Biochemist: The target is a cyanovirin-N domain-containing protein from Pleosporaceae: MHLPTPISTLLLLATSTLAYDSISFTTWNCTDCSPVPGTFCSVNTRSQLPPNLCIPMWNGSTYIRTFDATIPSCQVNLYLEDDCTGAAEVHRENGGRCETKGPTNSFQITC

The starting antibody Fv, with each chain numbered sequentially: VH: EVQLQQSGPELEKPGASVKISCKASGYTFTSYAMNWVKQSNGKSLEWIGNIIPRNNLISYNQKFKGRATLTVDKSSSTAYMQLKSLTSEDSAVYYCARLDFYNDGIDYWGQGTTLTVSS VL: DIQMTQSPASLSASVGETVTITCRASKNIYNNLAWYQQKQGKSPQLLVYNAFKASEGVPSRFSGSGSGTQFSLKINSLQPEDFGSYYCQHNDLWSSTFGGGTKLEIK

Folding the sequences together gives this model.
């Protein structure tokens, strides 16, 4: 009748509202993350997001910078599908160096 | 072309609940996020929360957590915000507002729903 | 939580003048800042996103600048239709905070 350790109690203790183990990144549609005068350069910044959530993203960027990882195992997982299924394209912090990225419609941070 | 049509004005007593609807048209409902914003005294804007219709991912302003509930009905392209345990401080205009993942800005706003809470 | 401090709270100016409205964030928000205009009795409208990018159809006299924690909206050569309220906003898809607003009135 009585369970000594209800699963629901353990689940309620898992969340934090202030400090997430995560990583930050920017995505760019301009070559080498370098705006050229007279051209359009869209930049999207993602920071302070919790890990383990599948989030849609705009599929118009071809470059990414990753930075401010809270621990070395944090990574940005990019997916072609909009539901974080399929193979992940992985980006880890490298000091914000501009890297190319493939087509993507969703991302998920894992640490 | 994009339209967010909100339900009409509400008059409630303290302690009651209210549910405001926001019917979206002119775009693919599951391709954007929906925000809810409170405006008090025609001046202060306060974010209530965000819902992503594709996967029902929801985030709330801590001030409203436990009192506000955001939901969507994808088949009717309609978002809902329910607010319970009303007080006179909840008297305000409430907006639904579409967030564009491209620019992280709120590019279309509903017309607003006026809520009056009085005893 | 991120706090947004917007100043000034109100501003009077004449048509043709240039005005600047500022926002300060309590933490580094990179370029995650938008500006909105709200005319009396109307819903807010997006002016600027990503701190510096004008929304479609926004006149070139509006410009945003800044990054990190300090941001500005500049309105060159004010027109009669520019009077109203202005708000900054930080939004990172998980949380959002508006500045306190600036009411811009005709002198």
């Amino acid at each position: 009748m009585h369970l000594p350790t209800p699963i629901s109690t353990l689940l309620l203790l898992a969340t934090s509202t202030l400090a997430y183990d995560s990583i930050s990144f920017t995505t760019w549609n301009c070559t080498d993350c370098s705006p050229v005068p007279g051209t359009f350069c869209s930049v999207n910044t993602r920071s302070q997001l919790p890990p383990n959530l599948c989030i849609p993203m705009w599929n118009g960027s071809t470059y990414i910078r990753t930075f401010d990882a809270t621990i070395p195992s944090c990574q940005v997982n990019l997916y072609l599908e909009d539901d974080c299924t399929g193979a992940a394209e992985v980006h880890r912090e490298n000091g914000g160096r501009c890297e190319t990225k493939g087509p993507t419609n969703s991302f998920q941070i894992t640490c | 072309e994009v339209q967010l049509q909100q339900s009409g004005p509400e008059l409630e007593k303290p302690g009651a609940s209210v549910k405001i609807s926001c019917k979206a048209s002119g775009y693919t409902f599951t391709s954007y996020a929906m925000n809810w914003v409170k405006q008090s005294n025609g001046k202060s804007l306060e974010w209530i929360g965000n819902i992503i219709p594709r996967n029902n991912l929801i985030s709330y302003n801590q001030k409203f957590k436990g009192r506000a509930t955001l939901t969507v009905d994808k088949s009717s392209s309609t978002a809902y915000m329910q607010l319970k345990s009303l007080t006179s401080e909840d008297s305000a205009v409430y907006y639904c507002a579409r967030l564009d993942f491209y620019n992280d800005g709120i590019d279309y706003w509903g017309q607003g729903t006026t809520l009056t809470v009085s005893s | 939580d991120i706090q947004m401090t917007q100043s000034p709270a109100s501003l009077s100016a004449s048509v043709g003048e240039t005005v600047t409205i500022t926002c300060r964030a309590s933490k580094n928000i990179y370029n995650n800042l938008a500006w909105y205009q709200q005319k009396q009795g109307k819903s807010p409208q997006l002016l600027v996103y990503n701190a510096f990018k004008a929304s479609e159809g926004v006149p070139s006299r509006f410009s945003g600048s800044g990054s990190g924690t300090q941001f500005s909206l500049k309105i060159n050569s004010l027109q009669p239709e520019d009077f109203g309220s202005y708000y900054c906003q930080h939004n990172d898809l998980w949380s959002s905070t508006f500045g306190g607003g600036t009411k811009l009135e005709i002198k």

Structural biologist: Every structure and effect on binding here comes from computation, not experiment.

Biochemist: Start with heavy-chain P53V and light-chain W94F. Pro53 has no steady contact, while Trp94 hydrogen-bonds to target Tyr20 and rests against Leu49 and Pro50. Is affinity predicted to rise or fall?

Structural biologist: It is predicted to fall, and no reliable pose emerges. Phenylalanine cannot make the indole's hydrogen bond, but losing proline could also unsettle CDR-H2.

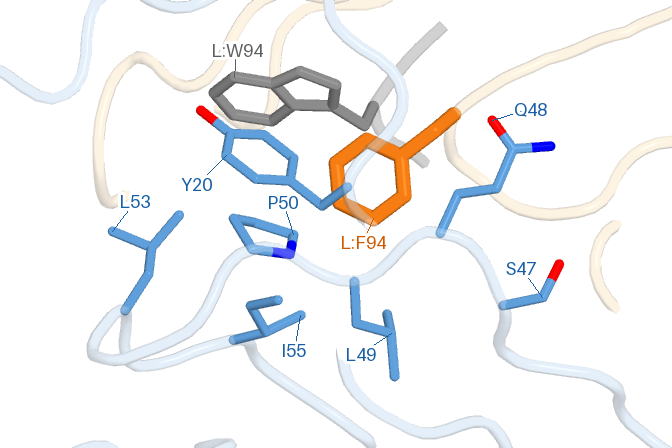
Light-chain W94F near target Tyr20, Leu49 and Pro50, with the old side chain gray, the new one orange and the target's residues blue. The close-ups each come from a single predicted structure, whose polar contacts are dashed; a bond that most other predictions lack is treated as absent in the text.

Biochemist: Heavy-chain R54E and D104N change residues that form salt bridges with target Asp82 and Arg46, respectively. Is that likely to hurt?

Structural biologist: Yes, it likely hurts badly, leaving the pose uncertain. Neither bridge can survive, and Glu54 may repel Asp82.

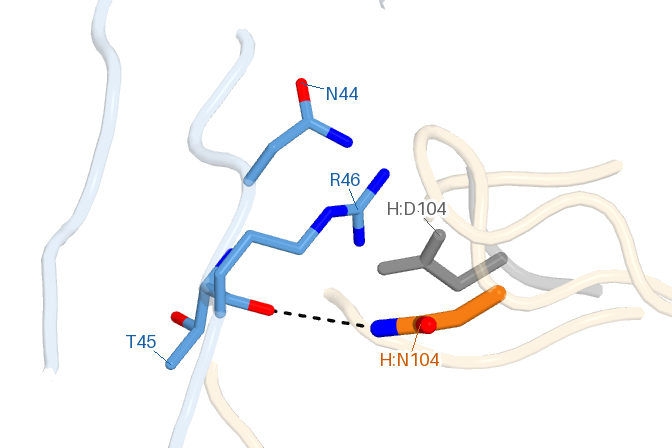
Heavy-chain D104N near target Asn44, Thr45 and Arg46.

Biochemist: Next, heavy-chain R54D and Y102E. Tyr102, in CDR-H3, lies against target Phe40 and Trp58, its backbone bonding to Asn44. A stronger or weaker predicted binder?

Structural biologist: Much weaker in the model, with no dependable placement. One acid would face Asp82 and the other an aromatic patch, both plausibly unfavorable.

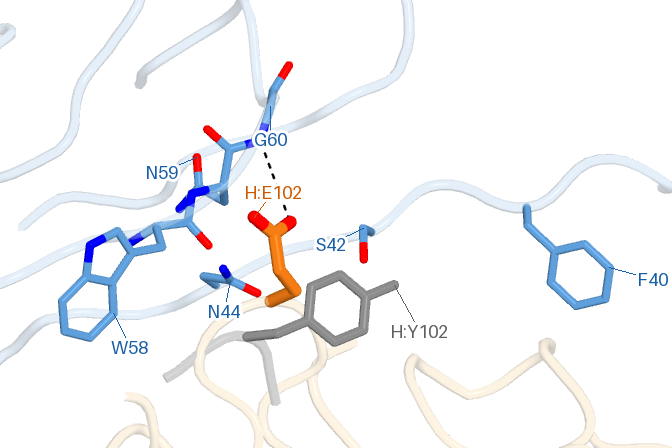
Heavy-chain Y102E near target Phe40, Asn44 and Trp58.

Biochemist: Consider light-chain N32P and Y49H. Asn32 grazes target Thr45, and framework Tyr49 grazes Phe40. Do they raise, lower or preserve predicted binding?

Structural biologist: They lower it sharply, and the pose is unresolved. Such faint contacts don't explain that, though proline might distort CDR-L1.

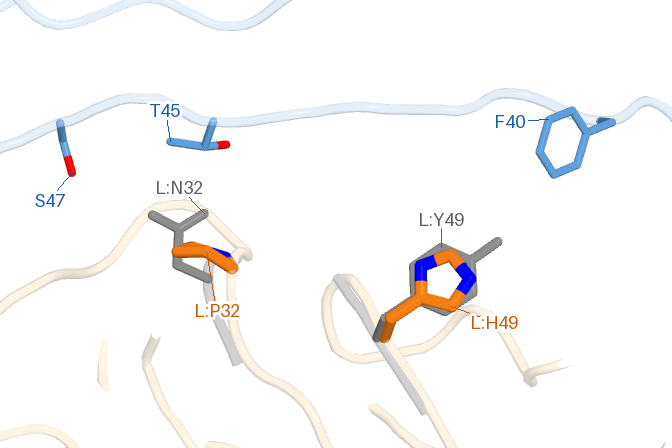
Light-chain N32P and Y49H on the earlier pose, near target Phe40 and Thr45.

Biochemist: Now heavy-chain Y102D and N103M with light-chain Y30K. Besides Tyr102's contacts, Asn103 brushes target Asn44 and Tyr30 brushes Thr45. A predicted gain or loss?

Structural biologist: A large predicted loss, without a trustworthy pose. Aspartate seems ill suited to the aromatic patch, but the three swaps can't be separated.

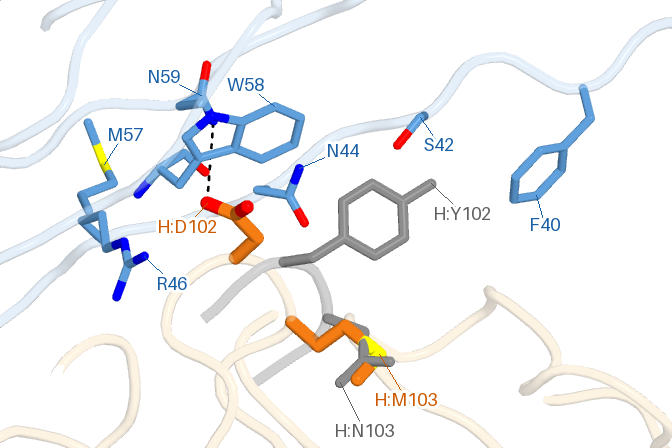
Heavy-chain Y102D and N103M near target Phe40, Asn44 and Trp58.

Biochemist: This step combines heavy-chain R54E, at the Asp82 bridge, with light-chain Y30D and L93E. Leu93 leans on target Arg46. Is the interaction likely to suffer?

Structural biologist: Yes, severely in the prediction, and the pose is unclear. Glu93 might pair with Arg46, but three added acids may clash with target Asp82 and other acidic residues.

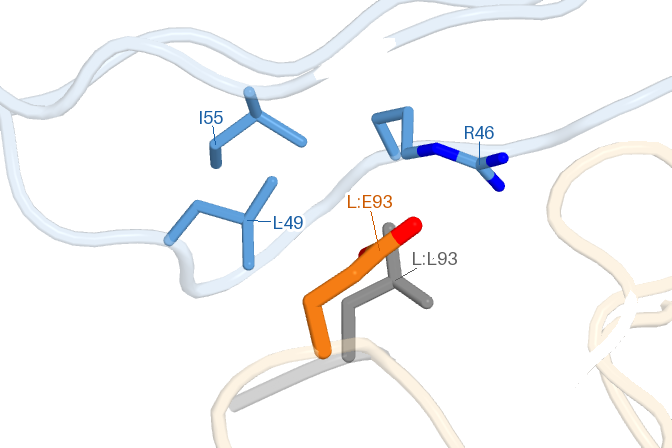
Light-chain L93E on the earlier pose, near target Arg46, Leu49 and Ile55.

Biochemist: Heavy-chain R54W and Y102F put aromatics at the Asp82 bridge and the Phe40–Trp58 patch. Stronger or weaker in the model?

Structural biologist: Far weaker, with no convincing modelled complex. Phe102 keeps the ring, so I suspect the lost bridge, though the missing hydroxyl could matter too.

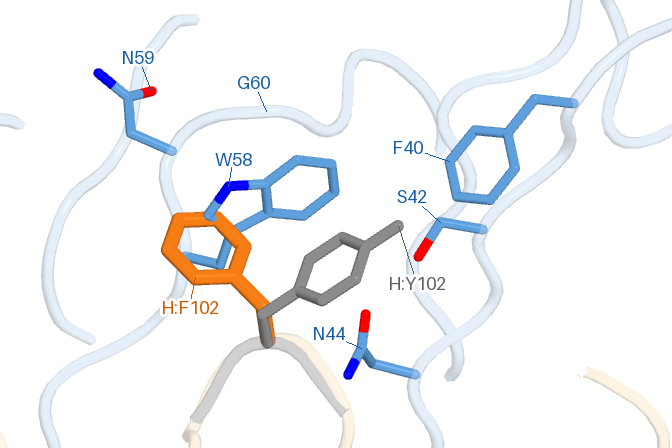
Heavy-chain Y102F on the earlier pose, near target Phe40, Asn44 and Trp58.

Biochemist: Take light-chain K27Q and Y30R. Lys27 makes no lasting contact, and Tyr30 only skims target Thr45. What happens to predicted binding?

Structural biologist: It drops steeply, and the model finds no firm pose. The starting contacts offer no explanation.

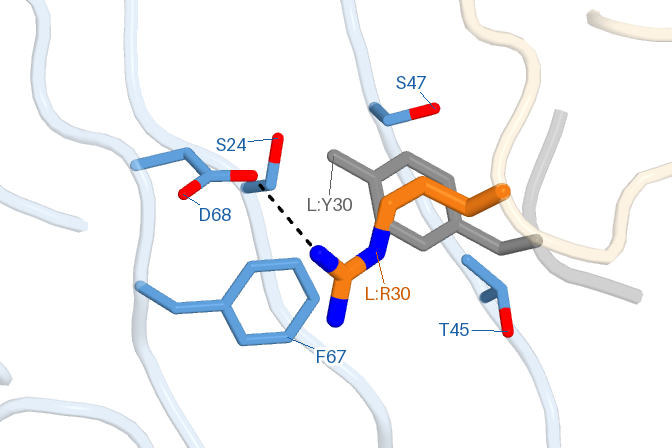
Light-chain Y30R near target Thr45, Phe67 and Asp68.

Biochemist: Heavy-chain Y102I and D104N alter the residues meeting target Trp58 and Arg46. Does modelled affinity gain or lose?

Structural biologist: It loses heavily in the model, and placement is unreliable. Removing a ring and a charge together may leave CDR-H3 too little grip.

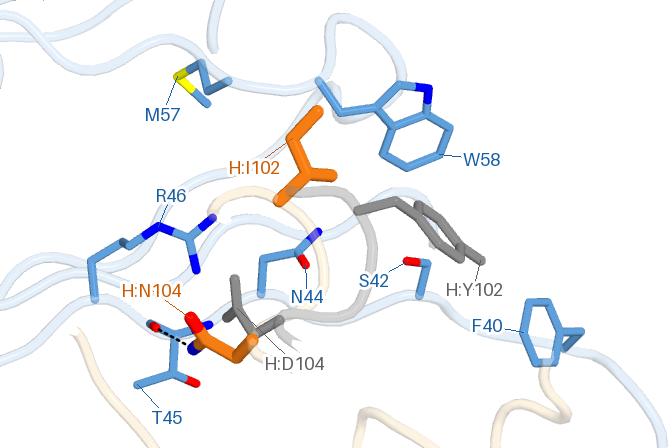
Heavy-chain Y102I and D104N near target Phe40, Arg46 and Trp58.

Biochemist: Next come light-chain F52H, K53R and W94R. Phe52 has no stable contact, Lys53 rests on target Phe40, and Trp94 sits against Tyr20, Leu49 and Pro50. Likely to hurt?

Structural biologist: No, it should help, and this becomes the best design so far. His52 now meets Phe40, Arg53 only grazes it, and Arg94 lies along target Gln48. Light-chain Asn31 and Asn32 gain hydrogen bonds to target Val43's backbone, although heavy-chain Tyr102 leaves Phe40. Better pairing with that strand may explain the gain, but no single swap can be credited.

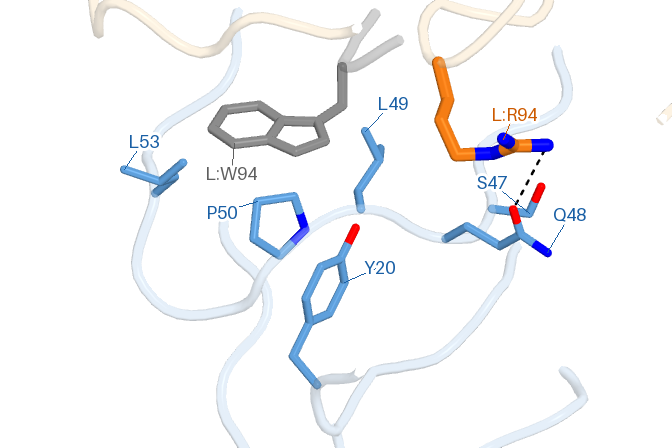
Light-chain W94R near target Tyr20, Gln48 and Leu49.

Biochemist: On that background, take heavy-chain Y32F and F101L with light-chain L93I. Tyr32 grazes target Trp58, and Leu93 contacts Arg46. Phe101 covers Pro56 and bonds through its backbone to Asn44 and Arg46. Stronger or weaker, as predicted?

Structural biologist: A much weaker predicted binder. The pose shifts: Phe32 loses contact, Leu101 meets target Ile55 and Ile93 meets Leu49. Heavy-chain Arg54 and Asn55 lose their bonds to target Asp82 and Cys54, suggesting that modest shape changes can dislodge distant anchors.

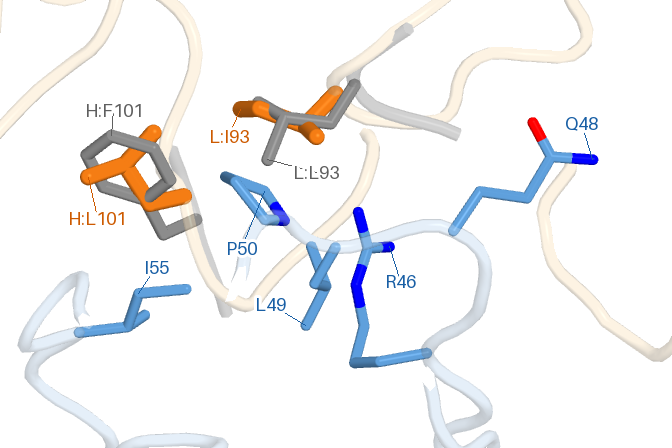
Heavy-chain F101L and light-chain L93I near target Arg46, Leu49 and Ile55, with the old binder laid onto the new pose.

Biochemist: Consider heavy-chain L57R and D104Y with light-chain N32R. Leu57 nestles against target Pro50 and Leu53, Asp104 pairs with Arg46, and Asn32 bonds to Val43's backbone. Is predicted binding raised, lowered or preserved?

Structural biologist: Greatly lowered, with no credible predicted pose. Arg57 would put charge on a hydrophobic patch, and the other two may crowd the target strand.

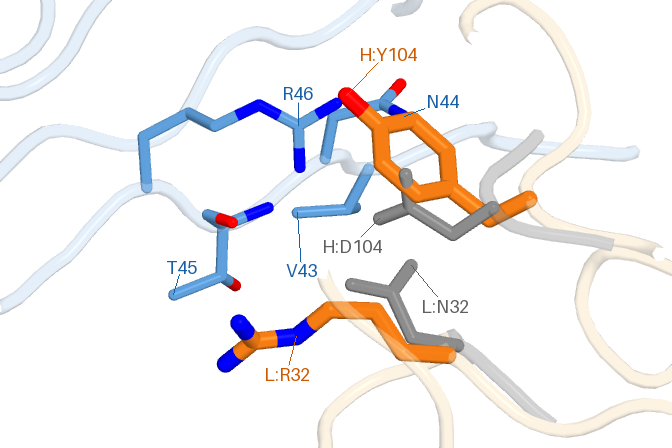
Heavy-chain D104Y and light-chain N32R on the earlier pose, near target Val43 through Arg46.

Biochemist: What about heavy-chain F101D and light-chain N31H? Phe101 covers target Pro56, and Asn31 bonds to the backbone of Cys41 and Val43. A computed gain or loss?

Structural biologist: A large computed loss, with the pose in doubt. Aspartate is a poor partner for proline's ring, and histidine may not reproduce those bonds.

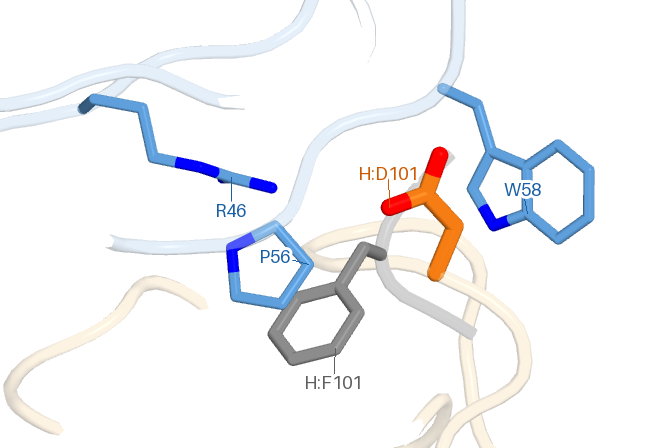
Heavy-chain F101D on the earlier pose, near target Arg46, Pro56 and Trp58.

Biochemist: Heavy-chain L57Y and light-chain N32E change the contacts with target Pro50 and Leu53, and with Val43. Should we expect harm?

Structural biologist: No, binding is expected to improve, so both swaps join the best design so far. Tyr57 keeps both contacts and adds target Leu49. Glu32 lies along Val43 to Thr45, hydrogen-bonding to Thr45's side chain and backbone, while light-chain Arg94 gains a bond to target Ser47. Broader coverage and new bonds seem to outweigh the backbone bonds lost by heavy-chain Phe101 and Tyr102.

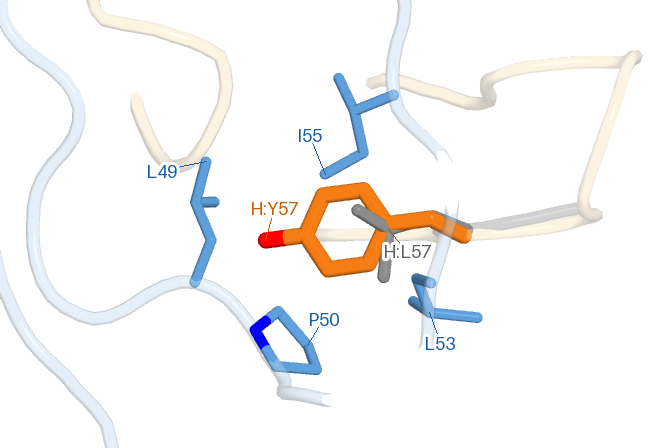
Heavy-chain L57Y near target Leu49, Pro50 and Leu53.

Biochemist: From there, heavy-chain D104Q and I106L. Asp104 bonds to target Asn44 and bridges to Arg46, while Ile106 has no regular contact. A stronger or weaker predicted binder?

Structural biologist: Stronger in the prediction, and both carry forward. Gln104 lies against Arg46 and hydrogen-bonds to it, while Leu106 stays clear of the target. The pose shifts, and heavy-chain Phe101 regains its Arg46 bond and adds target Ile55, though Tyr57 leaves Leu49. The salt bridge thus looks dispensable here. Glutamine's reach may help, or Leu106 may reshape the loop.

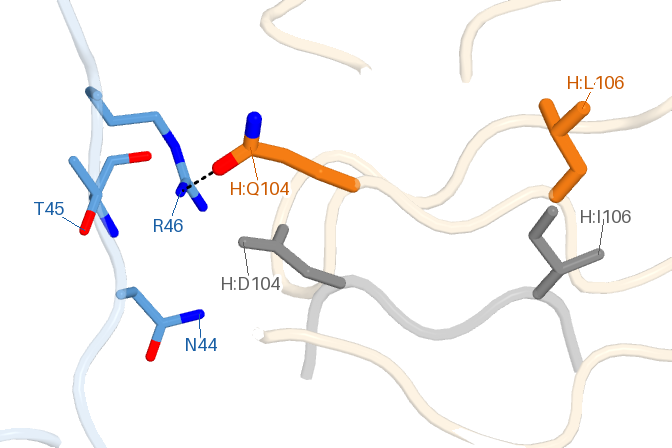
Heavy-chain D104Q and I106L, with target Asn44, Thr45 and Arg46.

Biochemist: Consider heavy-chain I52V with light-chain Y30L and L93I. Ile52 brushes target Leu53 and Ile55, and Leu93 touches Leu49. Tyr30 now covers Thr45, Ser47 and Phe67 and bonds to Asp68. Where does predicted binding go?

Structural biologist: Far down in the model. Val52 loses contact, and Ile93 adds Ile55. Leu30 keeps Thr45 and Phe67 but cannot bond to Asp68. That may contribute, as may heavy-chain Phe101 and Tyr102 slipping off target Met57 and Asn59.

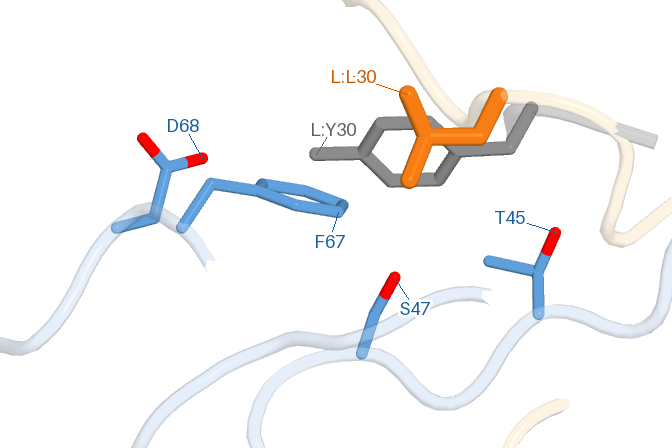
Light-chain Y30L near target Thr45, Ser47, Phe67 and Asp68.

Biochemist: Now heavy-chain I52E and Y102H with light-chain R94N. Ile52 skims target Leu53 and Ile55. Tyr102 contacts Met57 and Asn59, its backbone bonding to Asn44 and Arg46. Arg94 spans Gln48 to Pro50 and bonds to the Ser47 and Gln48 backbone. Is affinity predicted to gain or lose?

Structural biologist: It is predicted to lose a great deal. The pose shifts, and Glu52 just grazes Ile55 and Pro56. His102 keeps the Asn44 bond and meets Trp58, while Asn94 retains only Ser47 and Leu49. The shorter side chains at 102 and 94 probably cover too little surface.

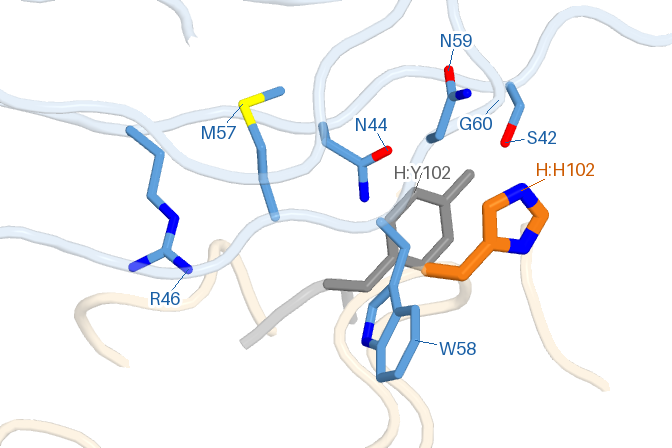
Heavy-chain Y102H near target Asn44, Met57, Trp58 and Asn59.

Biochemist: Which design is best overall?

Structural biologist: The one with heavy-chain L57Y, D104Q and I106L and light-chain N32E, F52H, K53R and W94R. Its modelled interface is confident, and its predicted binding is far better than the start's: VH: EVQLQQSGPELEKPGASVKISCKASGYTFTSYAMNWVKQSNGKSLEWIGNIIPRNNYISYNQKFKGRATLTVDKSSSTAYMQLKSLTSEDSAVYYCARLDFYNQGLDYWGQGTTLTVSS VL: DIQMTQSPASLSASVGETVTITCRASKNIYNELAWYQQKQGKSPQLLVYNAHRASEGVPSRFSGSGSGTQFSLKINSLQPEDFGSYYCQHNDLRSSTFGGGTKLEIK

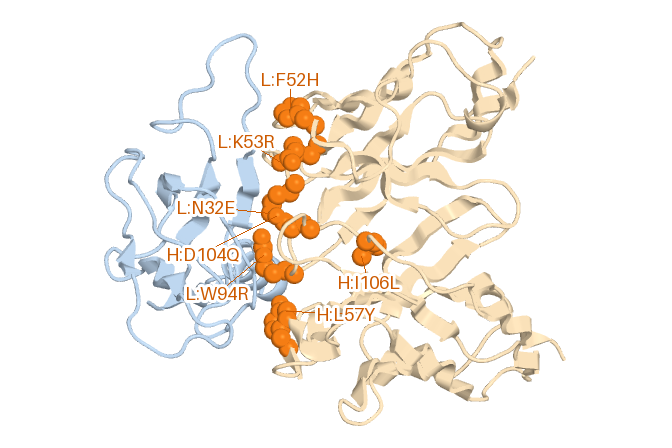
The final complex, target pale blue and binder pale orange, with side chains that differ from the start as orange spheres.

Biochemist: What does this target want from a binder?

Structural biologist: The predictions favor hydrogen-bond partners along the target's Val43–Ser47 strand: light-chain Asn31, Glu32 and Asn50, heavy-chain Gln104, and the backbone of heavy-chain 101 and 102. On the neighboring loops they favor aromatics, with heavy-chain Tyr57 on target Pro50 and Leu53, Phe101 on Ile55 to Met57, and Tyr102 on Met57 and Asn59.

Around these, heavy-chain Arg54 supplies a positive charge for target Asp82, and Asn55 bonds to the Cys54 backbone. Light-chain Tyr30 offers a ring to target Phe67 and a hydroxyl to Asp68, Leu93 meets Leu49, and long arginines at 53 and 94 reach Ser42 and the Ser47–Gln48 backbone.

The predictions argue against acids at heavy-chain 54, 101 or 102, arginine at heavy-chain 57, and proline or arginine at light-chain 32. Every variant replacing heavy-chain Arg54, Phe101 or Tyr102, or light-chain Tyr30 or Leu93, fares much worse. Since swaps always come in groups, each single-position preference remains an inference.